The patch of target covered by this binder had two parts: a helical stretch rich in aspartates, with a few hydrophobic side chains among them, and a neighbouring region of strands and loops carrying a tryptophan. The target was a START-like domain-containing protein from Prevotellaceae, and the binder was a helical minibinder of 94 residues. All structures here were computed, and every change in binding was a prediction rather than a measurement.

Target sequence: MSKQQVLIERELQSNSKDRIWSIISDTDKLSRWIADEIQEEGKKLHFIWGDLQSSHDSRMATIAKKVKYHYIRLKWTDEEDPNAFLELRMEKSSISDNYVLFITDFAEPDDIDTMEDLWADNLDRLHQFSGL

Starting binder sequence: SQFNLTPAEIAEHEATIREFKRKHPNPKILFLRILLSKDLIEKLKKVLKYFSPDDFAGMKALIFQMHRRAKAPERKAELEKALELVEAAEAAAQ

Backbone model:
């Protein structure tokens, strides 16, 4: 069965394109909210959750596309659904002076609500470390 | 069965999940990622010995929540097996 798209959006407390771009594209920043460690080698990103010397999980992604100040799209190397990806996208709100973060991820139908909870937790971590 | 929860039991599990998140945000995120993976049973067997005794209540509450959300019988059965693994790890930690 094909995975379903999950779209999460969060208005961030900043109008600074450099600040927002760094939190979605800089592996040091991403490791503060999406994972616990990210090791970059070329176009591959090795995401690590937990602690490598105890309980952990890891996943490898390839950077499929990266457009500065706009979005980064990743494809998990272990993903079986060819249509699935992870995308972090920033767009300035036409109403406010702030940027909106759009997250596109994919989940099995039974896991959509849990995937939304996972991203809400990640976004809480983003707020805790950055104020955003 | 333990999966037929009253509204009060559901509320208690949701409170347990919030406390798990507040006290230990990284273990909760790790656990959710494992439960969302295709090889979650093998991953759980590898990692459960490293979770602290304080984690087990939150881990079980998360599995119950996911079980309530699941419609496919095979997904429910997979989550039931995940619960058994967590319960065994909890017993071994006593």
């Amino acid at each position: 069965m094909s995975k379903q798209q999950v779209l999460i959006e969060r208005e961030l407390q900043s109008n600074s394109k450099d600040r927002i771009w760094s939190i979605i594209s800089d592996t040091d920043k991403l490791s503060r909210w999406i994972a616990d460690e990210i090791q970059e080698e070329g176009k591959k990103l090795h995401f690590i959750w937990g602690d490598l010397q105890s309980s952990h999980d890891s996943r490898m992604a390839t950077i499929a596309k990266k457009v500065k100040y706009h979005y980064i799209r990743l494809k998990w190397t272990d993903e079986e659904d060819p249509n699935a990806f992870l995308e972090l996208r920033m767009e300035k709100s036409s109403i406010s002076d702030n940027y909106v973060l759009f997250i596109t991820d994919f989940a099995e139908p039974d896991d959509i609500d849990t995937m939304e909870d996972l991203w809400a937790d990640n976004l809480d971590r983003l707020h805790q470390f950055s104020g955003l | 069965s333990q999966f037929n929860l009253t509204p009060a039991e559901i509320a208690e599990h949701e409170a347990t999940i919030r406390e798990f998140k507040r006290k230990h945000p990284n273990p909760k995120i790790l656990f959710l990622r494992i439960l969302l993976s295709k090889d979650l049973i093998e991953k759980l067997k590898k990692v459960l010995k490293y979770f602290s005794p304080d984690d087990f209540a939150g881990m079980k509450a998360l599995i119950f929540q996911m079980h309530r959300r699941a419609k496919a019988p095979e997904r429910k059965a997979e989550l039931e097996k995940a619960l058994e693994l967590v319960e065994a790890a909890e017993a071994a930690a006593q």

Each design made one mutation in the working design, meaning the best binder so far, and was compared with it.

Y50F removed the hydroxyl from Tyr50, which sat in the binder's third helix against the target's loop residues Ser54 and Ser55. Predicted binding was essentially unchanged, and the starting sequence stayed. Phenylalanine rested on the same serines, suggesting that the hydroxyl added little.

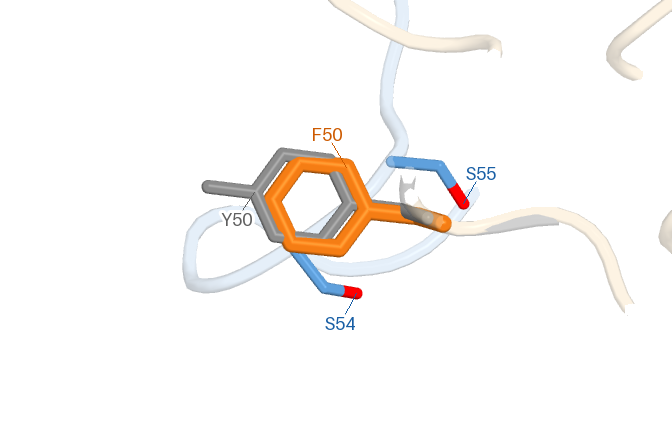
Y50F beside the target's Ser54 and Ser55, with the old side chain in gray, the new one in orange and target residues in blue. In every panel, a dashed line is a polar contact in that particular model; some don't hold up in repeat predictions, and the text doesn't count them.

N4D placed a negative charge in the loop near the binder's N-terminus, where Asn4 had no steady contact with the target. The result was expected to be a stronger binder and became the working design. Asp4 made no steady contact either, so the interface offered no explanation.

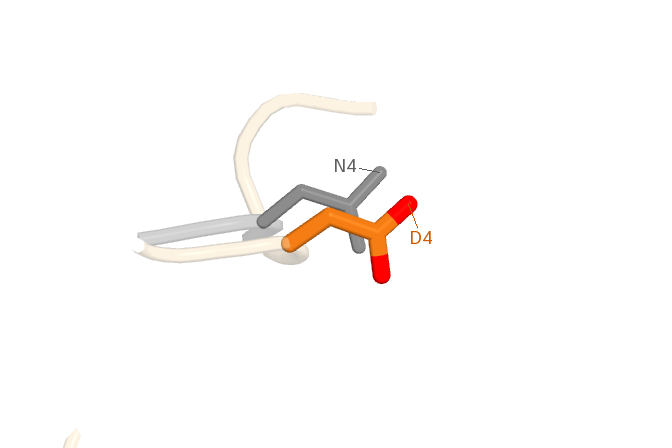
N4D, with no target residue close enough to draw.

In the binder's second helix, Leu36 lay against the target's Asp111 and Thr114. Changing it to histidine, L36H, was predicted to weaken binding greatly, and leucine was kept. The variant could not be placed on the target with confidence. A polar ring may have been a poor substitute for a hydrophobic side chain fitted against the target's helix.

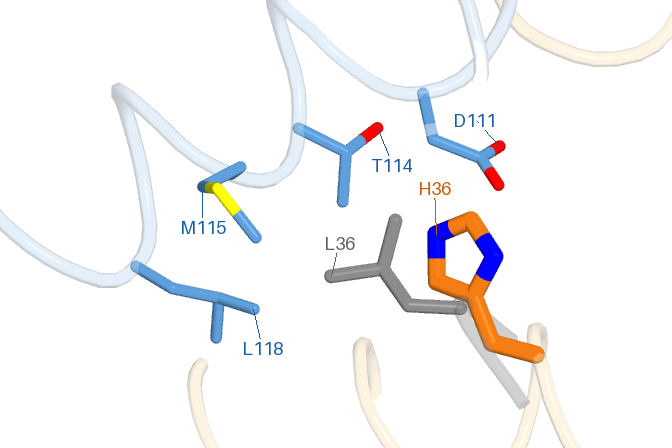
L36H with the target's Asp111, Thr114, Met115 and Leu118.

M66Q changed another neighbour of the target's Thr114, the methionine that touched it from the binder's fourth helix. Predicted binding was sharply reduced, and the mutation was dropped. Gln66 still touched Thr114 and added a hydrogen bond to it, while the binder's Lys21 lost its links to the target's Asp121 and Asp124. The new bond may not have repaid the cost of tucking an amide into the interface.

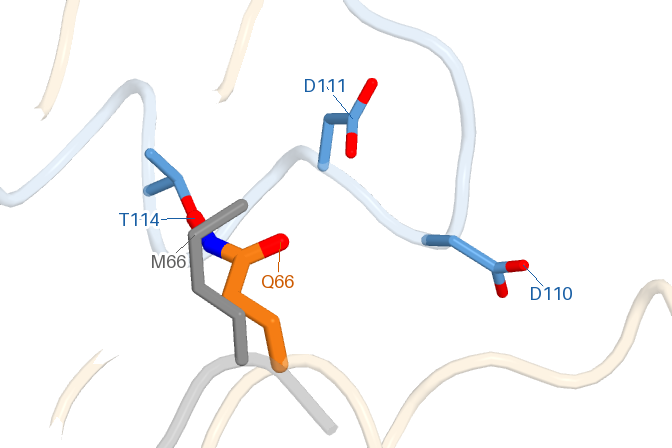
M66Q with the target's Asp110, Asp111 and Thr114.

I29V trimmed a methyl group from Ile29, which leaned from the second helix onto the target's Asp121 and Arg125. This design was expected to be a weaker binder and was set aside. Valine only grazed the target's Trp49, Leu118, Asp121 and Asn122, so it was probably too short to fill the space.

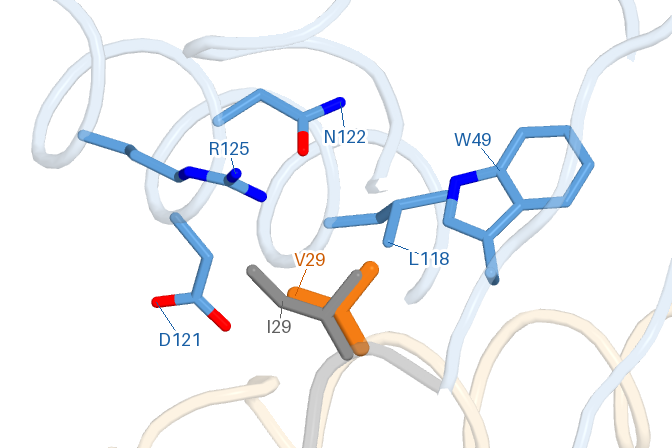
I29V among the target's Trp49, Leu118, Asp121, Asn122 and Arg125.

L36N swapped the leucine resting on the target's Asp111 and Thr114 for an amide of similar size. Predicted binding fell steeply, so Leu36 stayed. Once more, no reliable bound arrangement emerged. With histidine and asparagine faring alike, the likely requirement here was hydrophobic character.

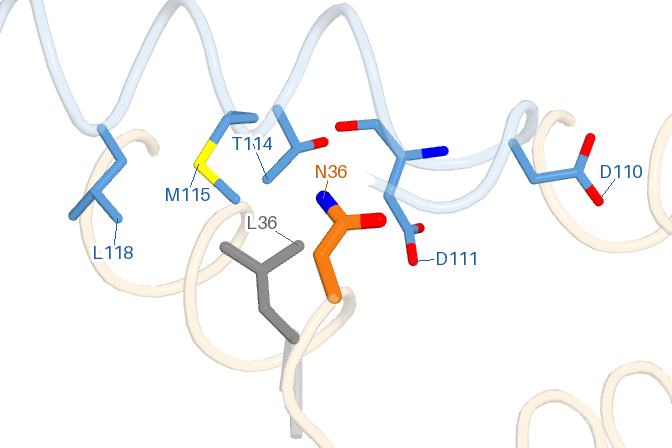
L36N laid onto the earlier design's pose, with the target's Asp110, Asp111, Thr114, Met115 and Leu118.

L30W enlarged Leu30, a second-helix residue touching the target's Trp49, Ser55, His56 and Asp57. It left predicted binding about where it was and was not adopted. Tryptophan kept those neighbours and reached the target's Gly50, but the binder's Ile34 and Val47 lost touch with the target's Asp57 and Ser55, respectively. Gains and losses may have cancelled.

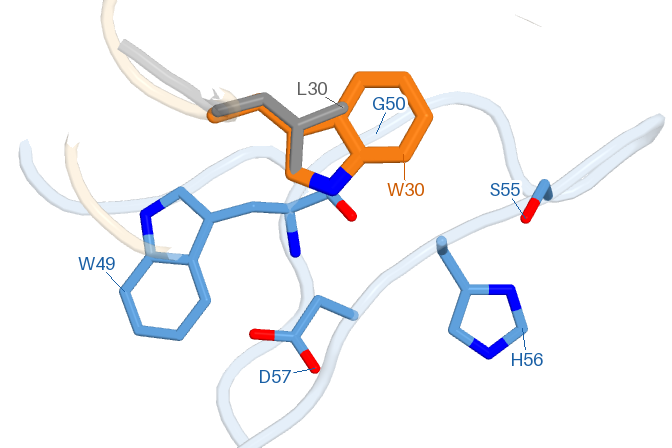
L30W with the target's Trp49, Gly50, Ser55, His56 and Asp57.

Arg75, in the binder's fifth helix, formed a salt bridge with the target's Asp111. With tyrosine there, R75Y, the design was expected to be a much weaker binder, and arginine was retained. Tyr75 lay against the target's Asp110 and hydrogen-bonded to Asp111, while the binder's Lys21 lost its salt bridges. A neutral hydroxyl was probably no match for a positive charge on so acidic a surface.

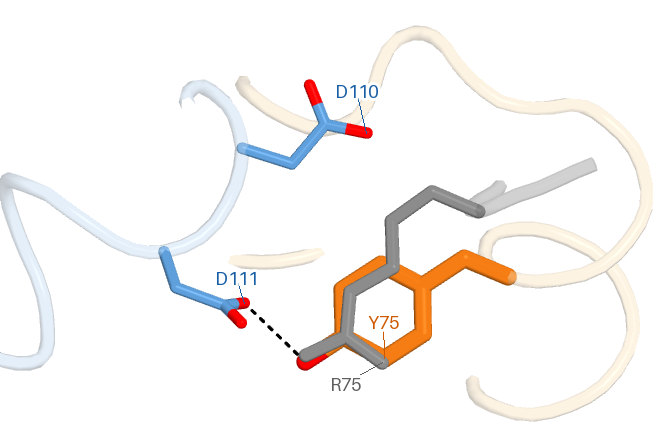
R75Y beside the target's Asp110 and Asp111.

G58A added a methyl group in the fourth helix, at a glycine with no steady target contact. The mutation was predicted to strengthen binding and joined N4D in the working design. Ala58 had no steady contact of its own. Elsewhere, the binder's Asn26 gained a hydrogen bond to the target's Arg125 and its Leu36 reached the target's Met115, although its Ile34 left the target's Asp57. Alanine favors helices more than glycine does, so it may have steadied the fold.

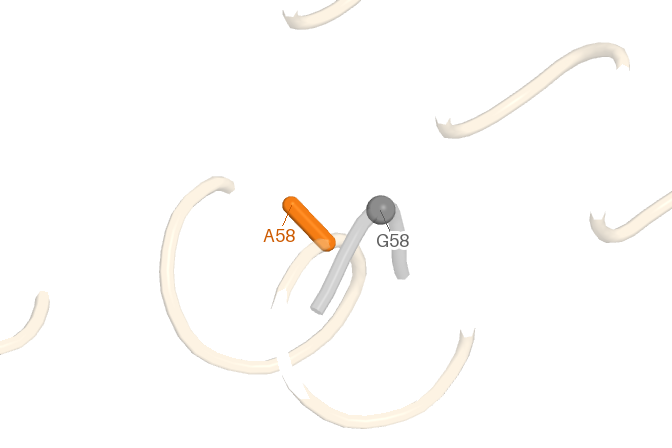
G58A, with no target residue near enough to be shown.

Y50D replaced the binder's ring on the target's Ser54 and Ser55 with a short acid. Predicted binding held steady, and Tyr50 remained. Aspartate hydrogen-bonded to Ser55, including its backbone, while the binder's Leu30 lost contact with that serine. The polar loop seemed to accept either a ring or a hydrogen-bonding partner.

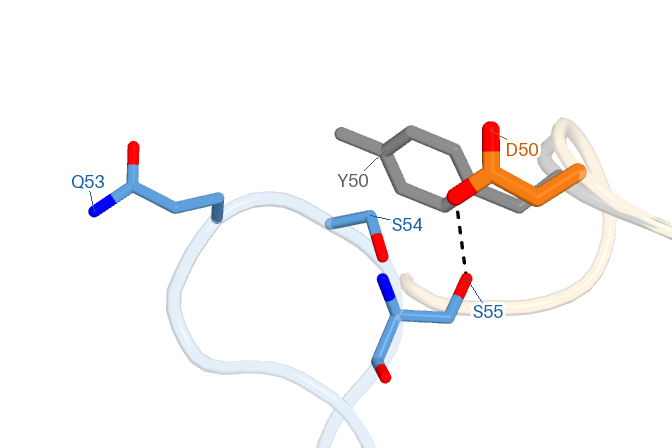
Y50D with the target's Gln53, Ser54 and Ser55.

R75F put phenylalanine in place of the binder's Arg75, which by now touched the target's Asp110 as well as pairing with Asp111. A large loss of binding was predicted, and the change was discarded. Phe75 found no steady partner and the binder shifted, its Leu36 leaving the target's Met115 and its Ala70 leaving Asp110. Both aromatic substitutions removed the charge, pointing to the salt bridge as a likely anchor.

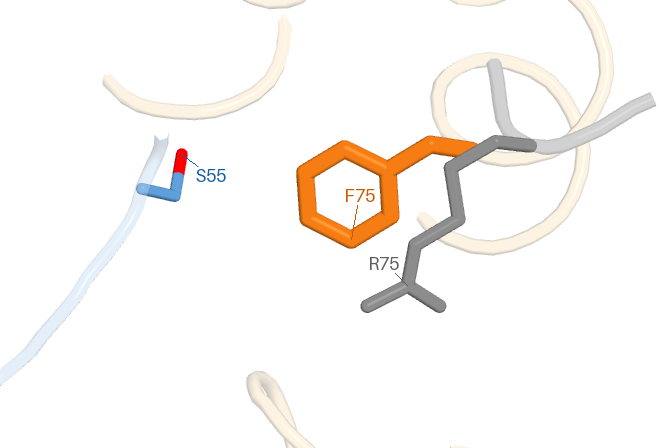
R75F with the old binder laid onto the new pose, and the target's Ser55 drawn.

From the binder's first helix, Lys21 lay against the target's Asp121 and formed salt bridges with it and Asp124. K21Y was predicted to weaken binding, so the lysine stayed. Tyrosine made no steady target contact. New contacts from the binder's Ile34 and Lys38 apparently could not make up for the lost charge pairing.

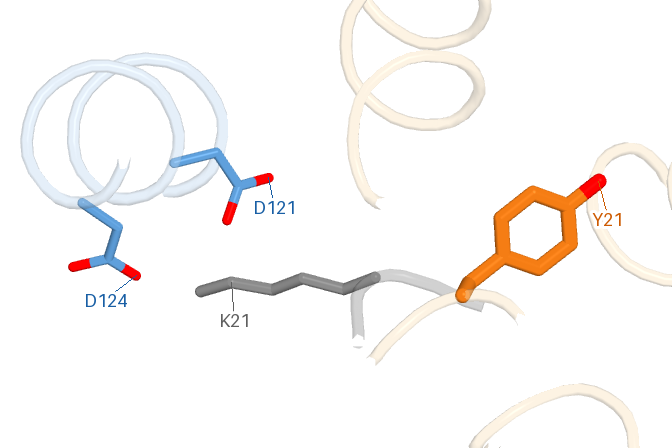
K21Y near the target's Asp121 and Asp124.

N26E introduced an acid in the second helix, where Asn26 touched and hydrogen-bonded to the target's Arg125. No real change in binding was predicted, and the working design stood. Glu26 formed a salt bridge with Arg125, and the binder's Arg33 gained one with the target's Asp57. Perhaps the glutamate merely traded one adequate polar contact for another.

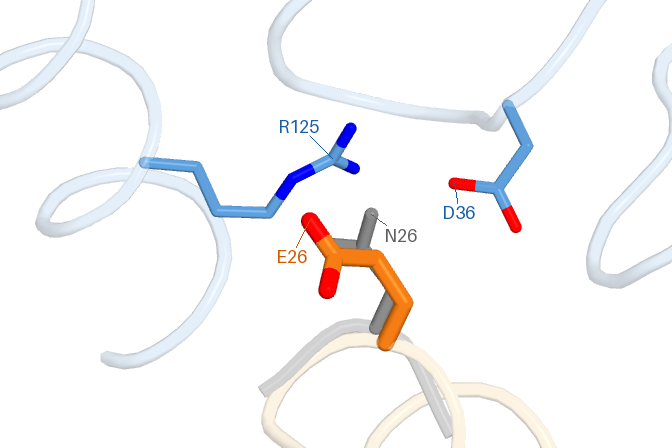
N26E with the target's Asp36 and Arg125.

M66Q was then tried with G58A in place, the binder's Met66 still resting on the target's Thr114. It was again expected to give a far weaker binder and was not kept. Glutamine touched Thr114 and this time hydrogen-bonded to the target's Asp111, while the binder's Arg75 lost contact with Asp110. The binder's Lys21 held on, so the more likely common cause was the loss of methionine's nonpolar side chain.

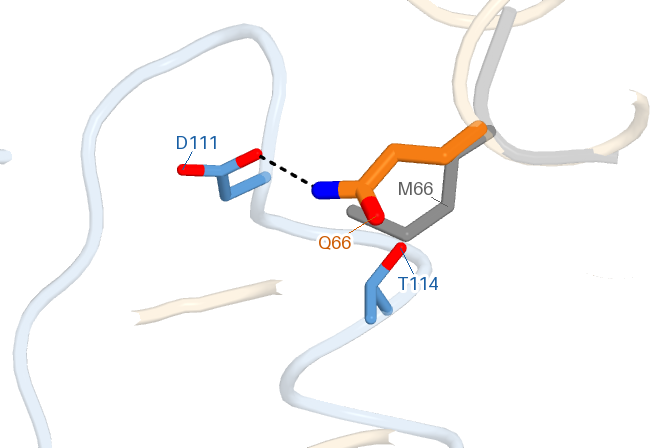
M66Q beside the target's Asp111 and Thr114.

K38P put proline into a binder loop, at a lysine that by then only brushed the target's Glu80. Predicted binding was much the same, and the mutation was not carried forward. Pro38 made no steady contact, and such a faint touch was probably cheap to lose.

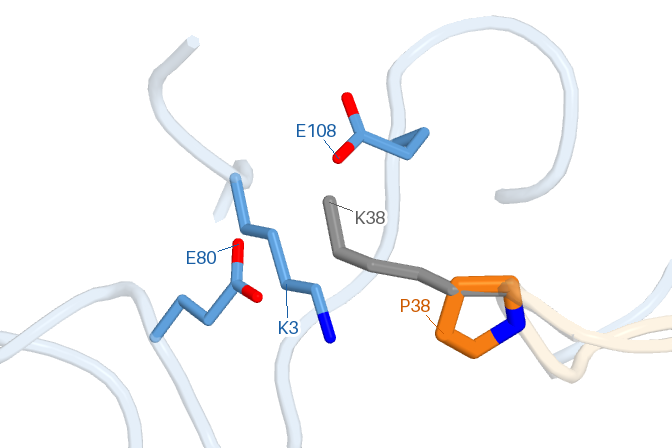
K38P with the target's Lys3, Glu80 and Glu108.

A72L enlarged Ala72, a binder loop residue whose backbone hydrogen-bonded to the target's Asp110. This left predicted binding unchanged, and alanine stayed. Leucine preserved the bond and also settled against Asp110. The useful contact seemed to come from the backbone, which both residues supplied.

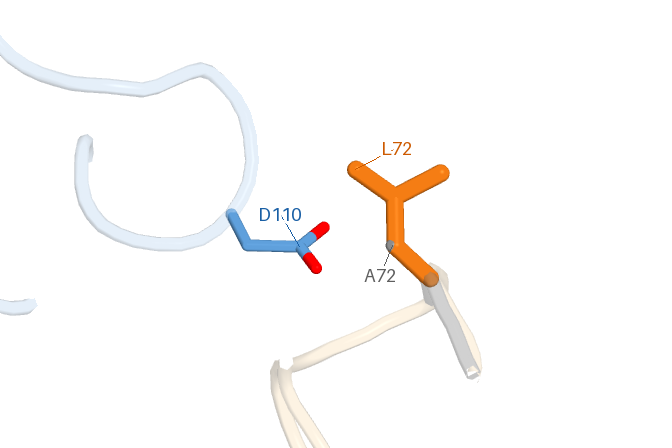
A72L beside the target's Asp110.

L30A cut back the binder's leucine on the target's Trp49, Ser55, His56 and Asp57. The design was expected to bind about as well as before and was not taken up. Alanine touched only Trp49, and the binder's Tyr50 lost contact with the target's Ser55. Since tryptophan had also been tolerated, this well-connected position apparently contributed less than its contacts suggested.

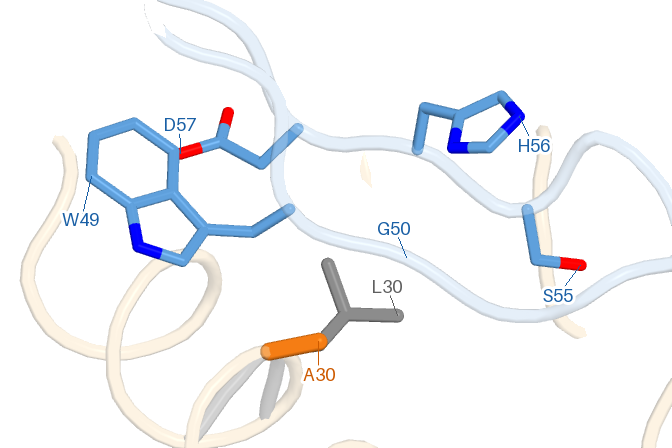
L30A with the target's Trp49, Gly50, Ser55, His56 and Asp57.

Arg33, in the binder's second helix, lay across the target's Trp49 and Leu118, close to the like charge of the target's Arg59. R33L was predicted to weaken binding severely, and arginine was retained. Leucine kept both hydrophobic neighbours, but the binder's Lys21 lost its hold on the target's Asp121 and Asp124. The local contacts did not explain the drop. Arginine's reach, or its charge near the target's Asp57, may have outweighed any repulsion.

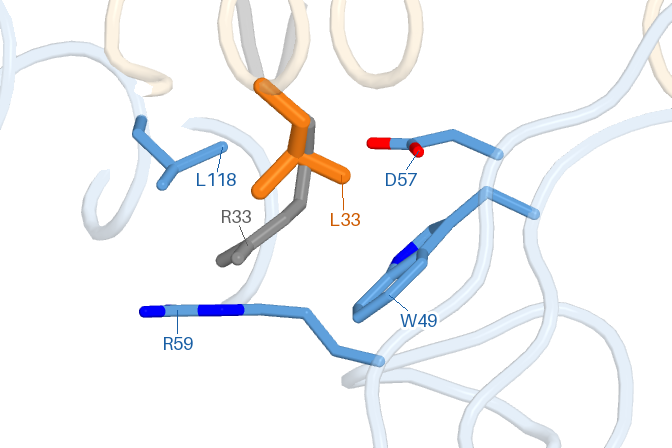
R33L among the target's Trp49, Asp57, Arg59 and Leu118.

The best design overall carried N4D and G58A. It was expected to be a much stronger binder than the starting sequence, with a confidently modelled interface, although neither mutated residue steadily touched the target.

Final binder sequence: SQFDLTPAEIAEHEATIREFKRKHPNPKILFLRILLSKDLIEKLKKVLKYFSPDDFAAMKALIFQMHRRAKAPERKAELEKALELVEAAEAAAQ

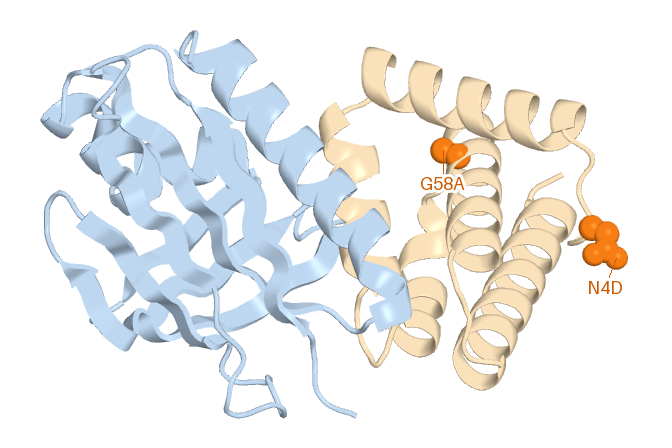
The final complex, with the target in pale blue, the binder in pale orange and side chains that differ from the start as orange spheres.

Against this target, the predictions favored a binder with hydrophobic side chains along the helical stretch and positive charges facing its aspartates. The hydrophobic positions were the binder's Leu36, on the target's Asp111, Thr114, Met115 and Leu118; its Met66, on Thr114; and its Ile29, on Asp121 and Arg125. The charges were the binder's Arg75, paired with the target's Asp111, and its Lys21, paired with Asp121 and Asp124. Arginine was also preferred at binder position 33, over the target's Trp49 and Leu118.

The changes to avoid were polar side chains at binder positions 36 and 66, a shorter one at 29, and uncharged replacements at 21, 33 and 75, even where these brought a new hydrogen bond or removed an apparent repulsion. Positions 26, 30, 38, 50 and 72 tolerated the substitutions tried without a predicted gain. Away from the interface, the predictions favored aspartate at position 4 and alanine at position 58.